Substitutions in a minibinder designed against the antitoxin HicB

The starting design was a 74-residue minibinder, modelled with its third strand paired along a strand of its target, the antitoxin HicB from Pseudomonadota. All structures and binding changes described here were computed predictions, not experimental observations.

Target sequence: MNTMTHKGYTARIEFDERDAIFAGRILGTADVIGFHGETVAELRAAFEEAVDDYLATCAHIGKQPLKPVSGNMMLRVPPEVHLQAQIAAQAHGQSLNQWAAEVFRKAALA

Starting binder sequence: MRLEEVILRASPKARGRYSVAVLAGDEPLFLTPFHIRSSEQLIEAVLREYRAAYGISEEDVAELRRFLEERIRI

Co-folded model of the target and the binder:
Amino acid sequence: MNTMTHKGYTARIEFDERDAIFAGRILGTADVIGFHGETVAELRAAFEEAVDDYLATCAHIGKQPLKPVSGNMMLRVPPEVHLQAQIAAQAHGQSLNQWAAEVFRKAALA
Amino acid sequence: MRLEEVILRASPKARGRYSVAVLAGDEPLFLTPFHIRSSEQLIEAVLREYRAAYGISEEDVAELRRFLEERIRI
Repeated sequence: MNTMTHKGYTARIEFDERDAIFAGRILGTADVIGFHGETVAELRAAFEEAVDDYLATCAHIGKQPLKPVSGNMMLRVPPEVHLQAQIAAQAHGQSLNQWAAEVFRKAALA
Repeated sequence: MRLEEVILRASPKARGRYSVAVLAGDEPLFLTPFHIRSSEQLIEAVLREYRAAYGISEEDVAELRRFLEERIRI
């Protein structure tokens, strides 16, 4: 798992082949917060500074900083929909969580 | 785009690292890029991230570039 955490914020890390650099993005908020680094030490320092600067900037402009989502959610669906989702997950060889996450990803990225 | 303000800071801890916040209505960007040696590199990093995050049009890219060029000097 390629993630880092600071002050409750979690970032995903990817390698950018074009520039030969690591790129990170804060997860679970609508605000786009990014950072870069060439080494693990640089990347972590950039990550921590990005979070600190985001919070400081929000305070400066009077914006409430957005809190990261946990990835945990509770859904209430009709019982027949719940059953249909369970059956579909089983048919795909997935847990209900795995199946639902894939459905959400495809629908959100469509 | 509703371009309002750019807040730029050089990192006190590492040469070539900057924190830039572009305040643009519903499309703000907060970026802390590394290995920046020129204003052009910083601007390109911001533009690349905006394209990736918001999918802005070429007209918006041109407007954003001009806005950043007026305000970013390192």

Binder Phe30 and Thr32 made backbone hydrogen bonds along target Val32, Gly34 and His36, and also packed against a target helix. That helix presented the acidic Glu49 and Asp53, which formed salt bridges with binder Arg17 and Arg9, respectively. From the binder's own helix, Ala53 and Tyr54 rested on target Val32, while binder Arg48 paired with target Asp19. Each variant was built on the working design, the best so far, and compared with it.

The first variant, Arg17→Leu/Phe30→Ile, was predicted to bind worse. It removed the charge paired with target Glu49 and the ring that lay against target Asp31, Ile33, Tyr54 and Thr57. Either loss could have mattered, but the model could not place the variant reliably.

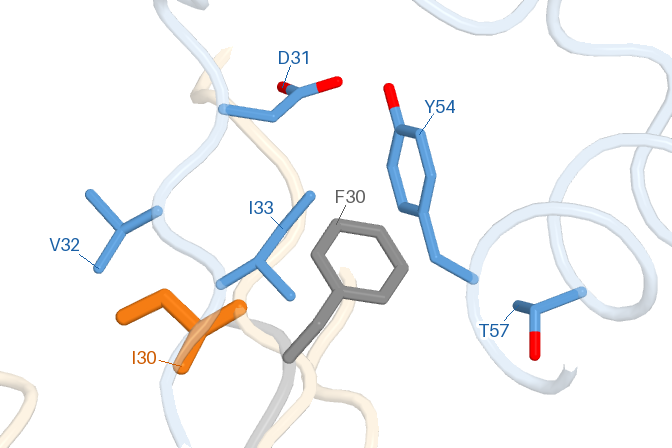
Phe30→Ile, overlaid on the earlier pose near target Ile33, Tyr54 and Thr57, with the old side chain gray, the new one orange and target residues blue. Throughout, dashed lines are the polar contacts of just the one model drawn; the description keeps to bonds found in a majority of the models.

With Arg9→Lys/Leu29→Ser, predicted affinity fell. Binder Arg9 had paired with target Asp53, and binder Leu29 had covered target Val32. Lysine keeps the charge with less reach, and serine offers little nonpolar surface, but no dependable pose emerged to show the consequences.

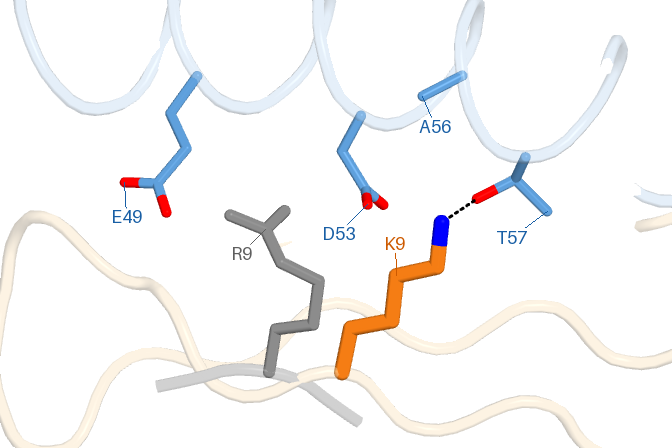
Arg9→Lys beside target Glu49, Asp53 and Thr57.

Ser19→Lys/Phe30→Gln made the design far less likely to bind, by the model. The small serine on the binder's second strand had hydrogen-bonded to target Asp53. Lysine may have been too long there despite its complementary charge, while glutamine gave up the aromatic packing. The new contacts were uncertain.

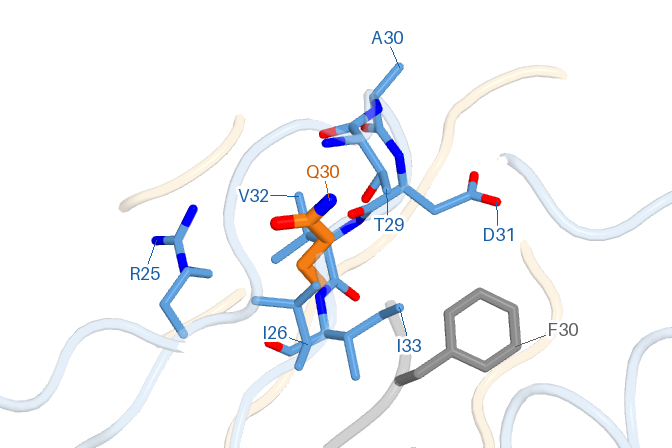
Phe30→Gln, overlaid on the earlier pose near target Asp31, Val32 and Ile33.

Ala52→Arg improved predicted binding and entered the working design. In the binder's helix, alanine had only grazed target Arg25, and arginine merely brushed target Ala23 and Arg25. Such faint contacts did not explain the gain.

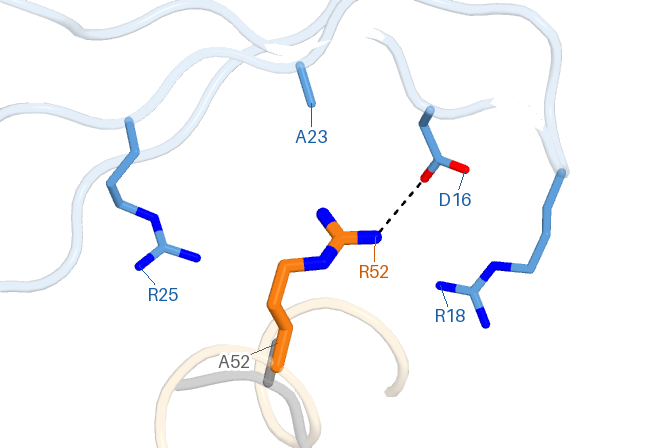
Ala52→Arg near target Asp16, Arg18, Ala23 and Arg25.

For Phe30→Trp/Thr32→Leu, the predicted effect was strongly negative. Both positions belonged to the binder's paired strand, where the threonine had fitted against target Phe35 and Ala50. Two larger side chains may have crowded this seam, although the model offered no trustworthy arrangement to confirm it.

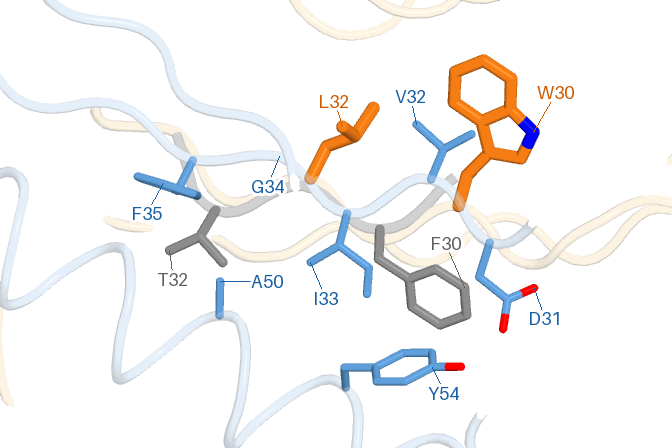
Phe30→Trp/Thr32→Leu with target Ile33, Phe35, Ala50 and Tyr54.

Phe30→Ile/Arg48→Ser reduced predicted binding. Isoleucine kept the backbone bonds and the packing against target Ile33 and Tyr54, but no longer reached target Asp31 or Thr57. Serine gave up the salt bridge to target Asp19. A regained contact between binder Thr32 and target Ala46 apparently did not compensate.

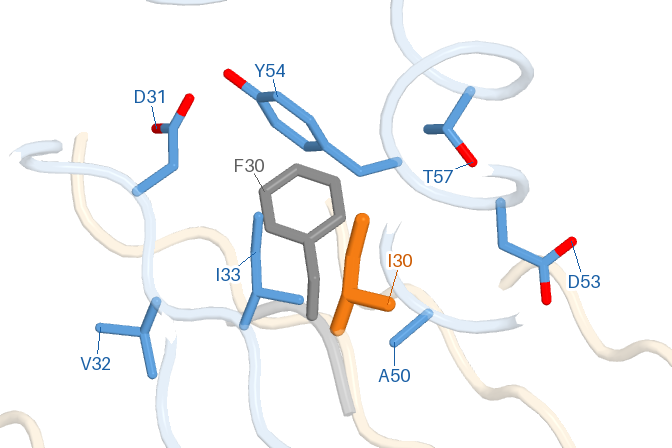
Phe30→Ile among target Asp31, Ile33, Tyr54 and Thr57.

Phe30→Tyr/Pro33→Val was predicted to bind better, and both substitutions were carried forward. Tyrosine preserved the backbone bonds and the ring's contacts, except with target Thr57. Valine settled against target His36, which proline had scarcely met. Elsewhere, binder Thr32 and Phe34 gained contact with target Ala46, while binder Ser19 lost its hydrogen bond to target Asp53. Valine generally suits a strand better than proline, but its contribution was not isolated.

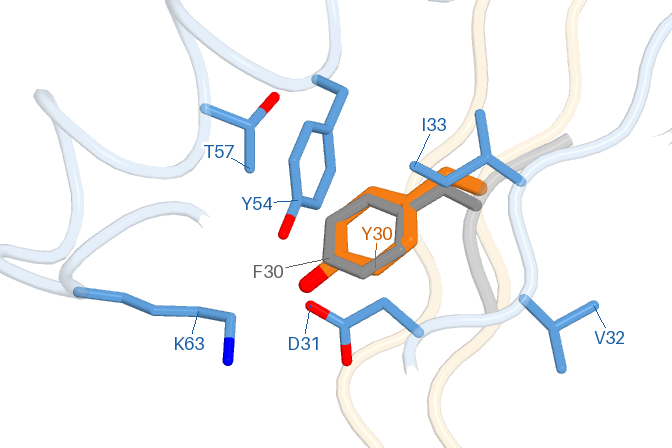
Phe30→Tyr with target Asp31, Ile33, Tyr54 and Thr57.

After Ser11→Phe/Pro28→Lys, both in binder loops, predicted affinity fell. Phenylalanine leaned against target Glu49 but could not supply serine's hydrogen bond. Lysine added a backbone bond to target Val32 and lay against target Lys63. Depriving an acid of a polar partner and bringing like charges together were both plausible costs.

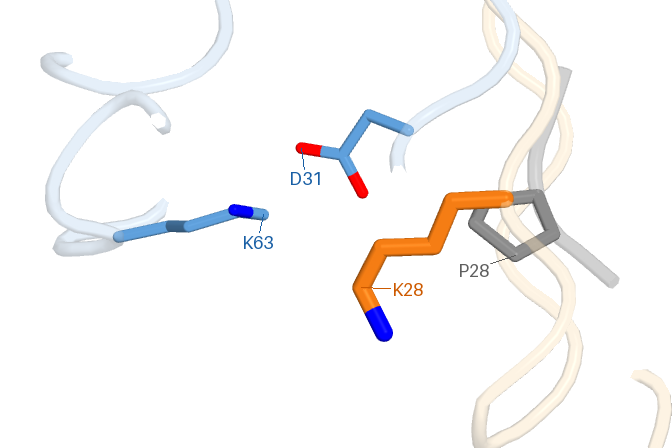
Pro28→Lys near target Asp31 and Lys63.

Arg17→Leu, now on its own, was predicted to bind worse. Arginine had both packed against target Glu49 and formed a salt bridge with it, whereas leucine only skimmed target Phe35. Other contacts went too, including that of binder Leu29 with target Val32. This suggested that the acidic helix favored a long, positive partner here.

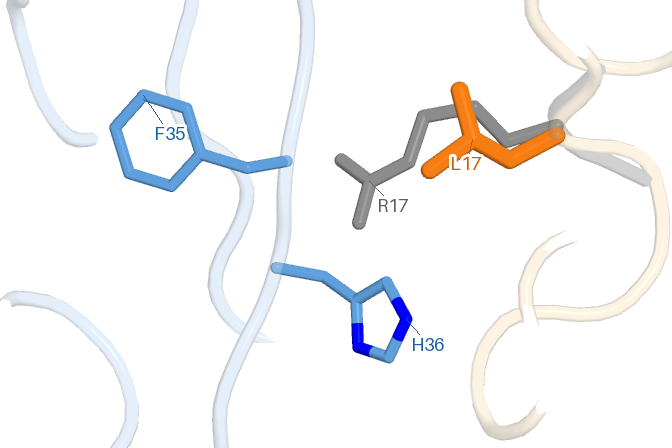
Arg17→Leu near target Phe35 and His36, with the earlier binder overlaid on the new pose.

The predicted effect of Val33→Ile/Arg48→Met was negative. Isoleucine touched target His36 as valine had, but uncharged methionine lost the salt bridge and hardly met target Asp19. The missing charge pair seemed the likelier cause, though the two substitutions were not separated.

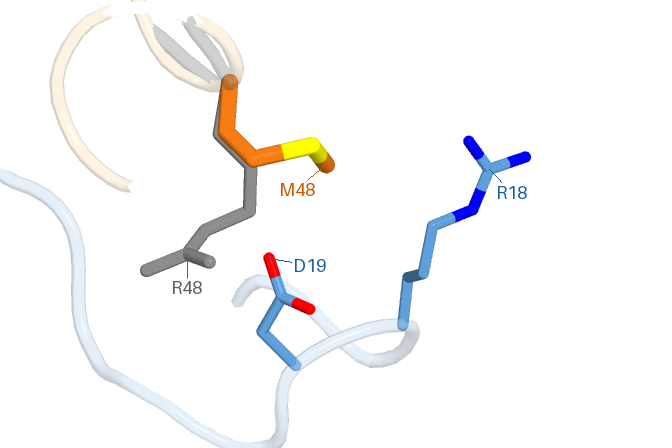
Arg48→Met beside target Arg18 and Asp19.

With Pro28→Phe/Phe34→Arg, predicted affinity fell sharply. Locally, both looked reasonable: the new phenylalanine met target Asp31 and Lys63 and made a backbone bond to target Val32, while arginine traded contact with target Ala46 for a salt bridge to target Glu42. However, binder Ser11, Arg17 and Ser19 each lost an interaction with target Glu49 or Asp53, which may have outweighed the additions.

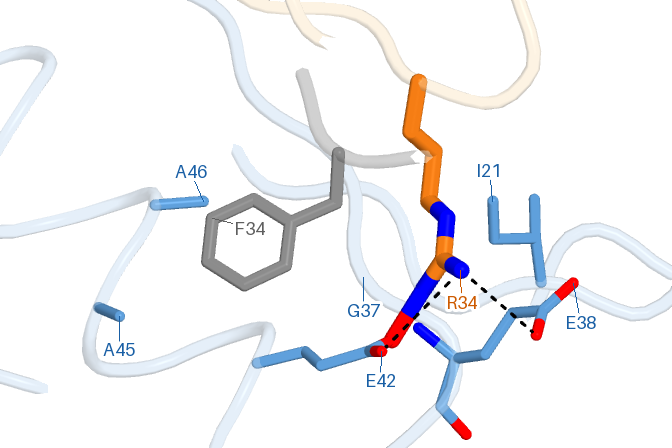
Phe34→Arg near target Glu38, Glu42 and Ala46.

Leu31→Ile/Tyr54→Phe greatly improved predicted binding and became the working design. The binder shifted, and its paired strand moved along the target by one residue. Position 31, previously lying against target Gly34 and His36, took over the backbone bonds to target Val32 and Gly34 and met target Tyr54. Binder Val33 inherited the former role of binder Thr32, and the binder's new Phe54 stayed on target Val32.

In this pose, binder Leu29 gained a backbone hydrogen bond to target Asp31, and binder Ser19 recovered its bond to target Asp53, while binder Arg9 lost its salt bridge. Isoleucine's preference for strands may have helped, as may a less polar ring beside the target valine, but neither could be credited alone.

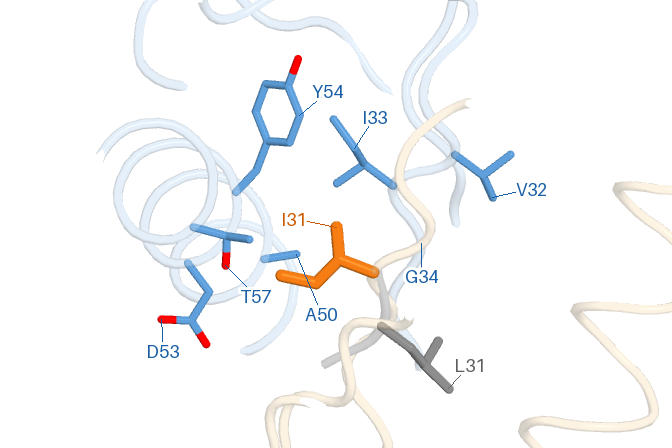
Leu31→Ile with target Val32, Gly34 and Tyr54.

Leu3→Ala/Lys13→Thr was predicted to bind much worse. Binder position 3 had no consistent contact with the target before or after, and position 13 only grazed target Glu49 in both designs. The contacts of these loop residues left the drop unexplained.

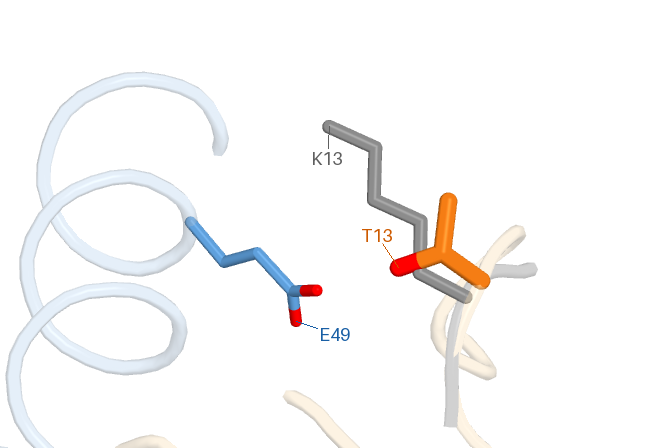
Lys13→Thr near target Glu49.

Arg48→Glu greatly reduced predicted binding. The salt bridge to target Asp19 vanished, and glutamate found no lasting partner. The pose also shifted, with binder Tyr30 resuming its earlier backbone bond to target Val32. Together with the serine and methionine variants, this single substitution pointed to a need for positive charge opposite the target aspartate.

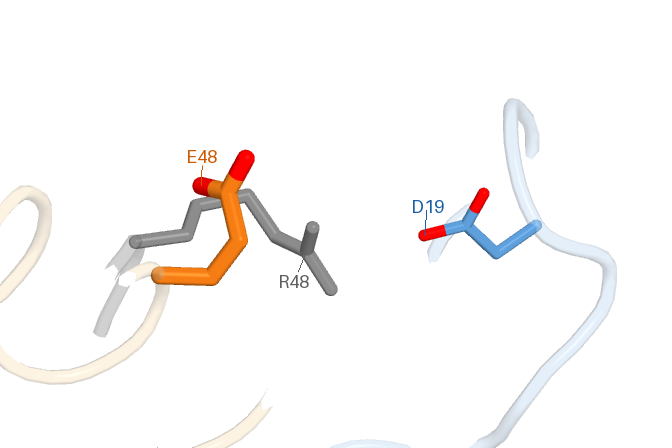
Arg48→Glu near target Asp19.

Ser19→Lys/Thr32→His left the design much less likely to bind, by the model. Serine had hydrogen-bonded to target Asp53, and threonine had sat against target Gly34. As in the earlier variants that enlarged either position, no reliable pose was found, which was consistent with limited room at these sites.

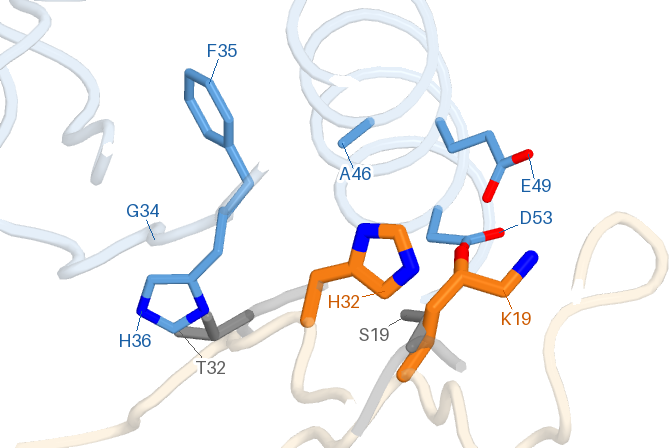
Ser19→Lys/Thr32→His with target Gly34, His36, Glu49 and Asp53.

For Tyr30→Arg/Ile31→Phe, predicted affinity dropped steeply. Arginine still touched target Val32, and phenylalanine kept the backbone bonds while spreading across target Ile33, Ala50, Asp53 and Tyr54. Yet binder Leu29 lost target Thr57, and binder Val33 lost target Ala46 and a backbone bond to target His36. The larger ring may have gained its contacts at its neighbors' expense.

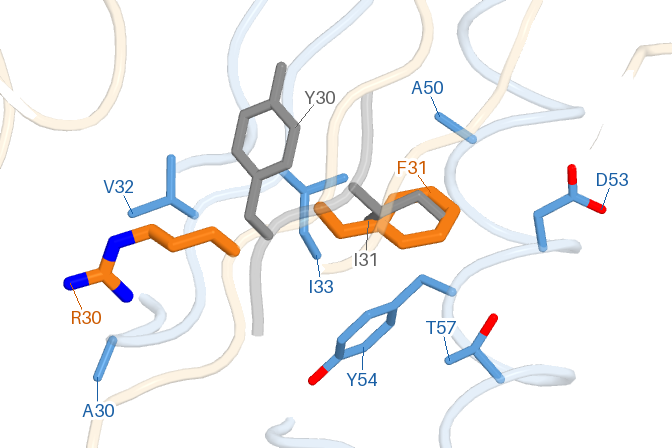
Tyr30→Arg/Ile31→Phe among target Val32, Ile33, Ala50, Asp53 and Tyr54.

Tyr30→Leu/Val33→Leu had a strongly negative predicted effect. Binder Leu30 remained on target Val32, but binder Leu33 met target Glu49 instead of Ala46 and lost a backbone bond to target His36. Salt bridges returned elsewhere, including binder Arg9 with target Asp53, but perhaps could not offset poorer strand pairing or the missing ring.

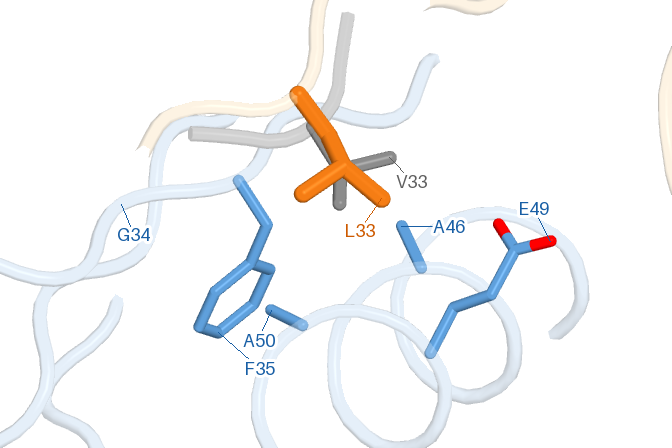
Val33→Leu with target Phe35, Ala46, Glu49 and Ala50.

The best design overall carried Phe30→Tyr/Leu31→Ile/Pro33→Val/Ala52→Arg/Tyr54→Phe. It was predicted to bind far better than the start, with a confidently modelled interface.

Final binder sequence: MRLEEVILRASPKARGRYSVAVLAGDEPLYITVFHIRSSEQLIEAVLREYRRAFGISEEDVAELRRFLEERIRI

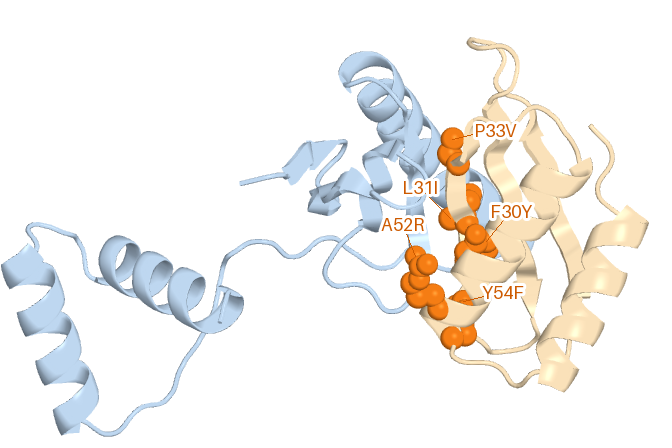
The whole final complex, with the target pale blue, the binder pale orange and side chains that differ from the start as orange spheres.

The predictions favored a binder whose positions 29, 31 and 33 paired through the backbone with target Val32, Gly34 and His36 while packing against the target helix. Leucine at 29 and the beta-branched isoleucine and valine at 31 and 33 suited this arrangement, with binder Tyr30, Ala53 and Phe54 covering target Val32. Around that core, the model preferred partners for the target's acids: binder Arg48 for target Asp19, binder Arg17 and Ser11 for target Glu49, and the small binder Ser19 for target Asp53. Binder Arg52 was also favored, for no evident reason.

The predictions argued most directly against removing the positive charge at binder position 17 or reversing it at 48. Paired substitutions also cautioned against bulkier side chains at 19 and 31 through 33, against losing the rings at 30 and 34, and against assuming that residues with little target contact were free to change. Extra local contacts did not raise predicted affinity when they came with poorer strand pairing.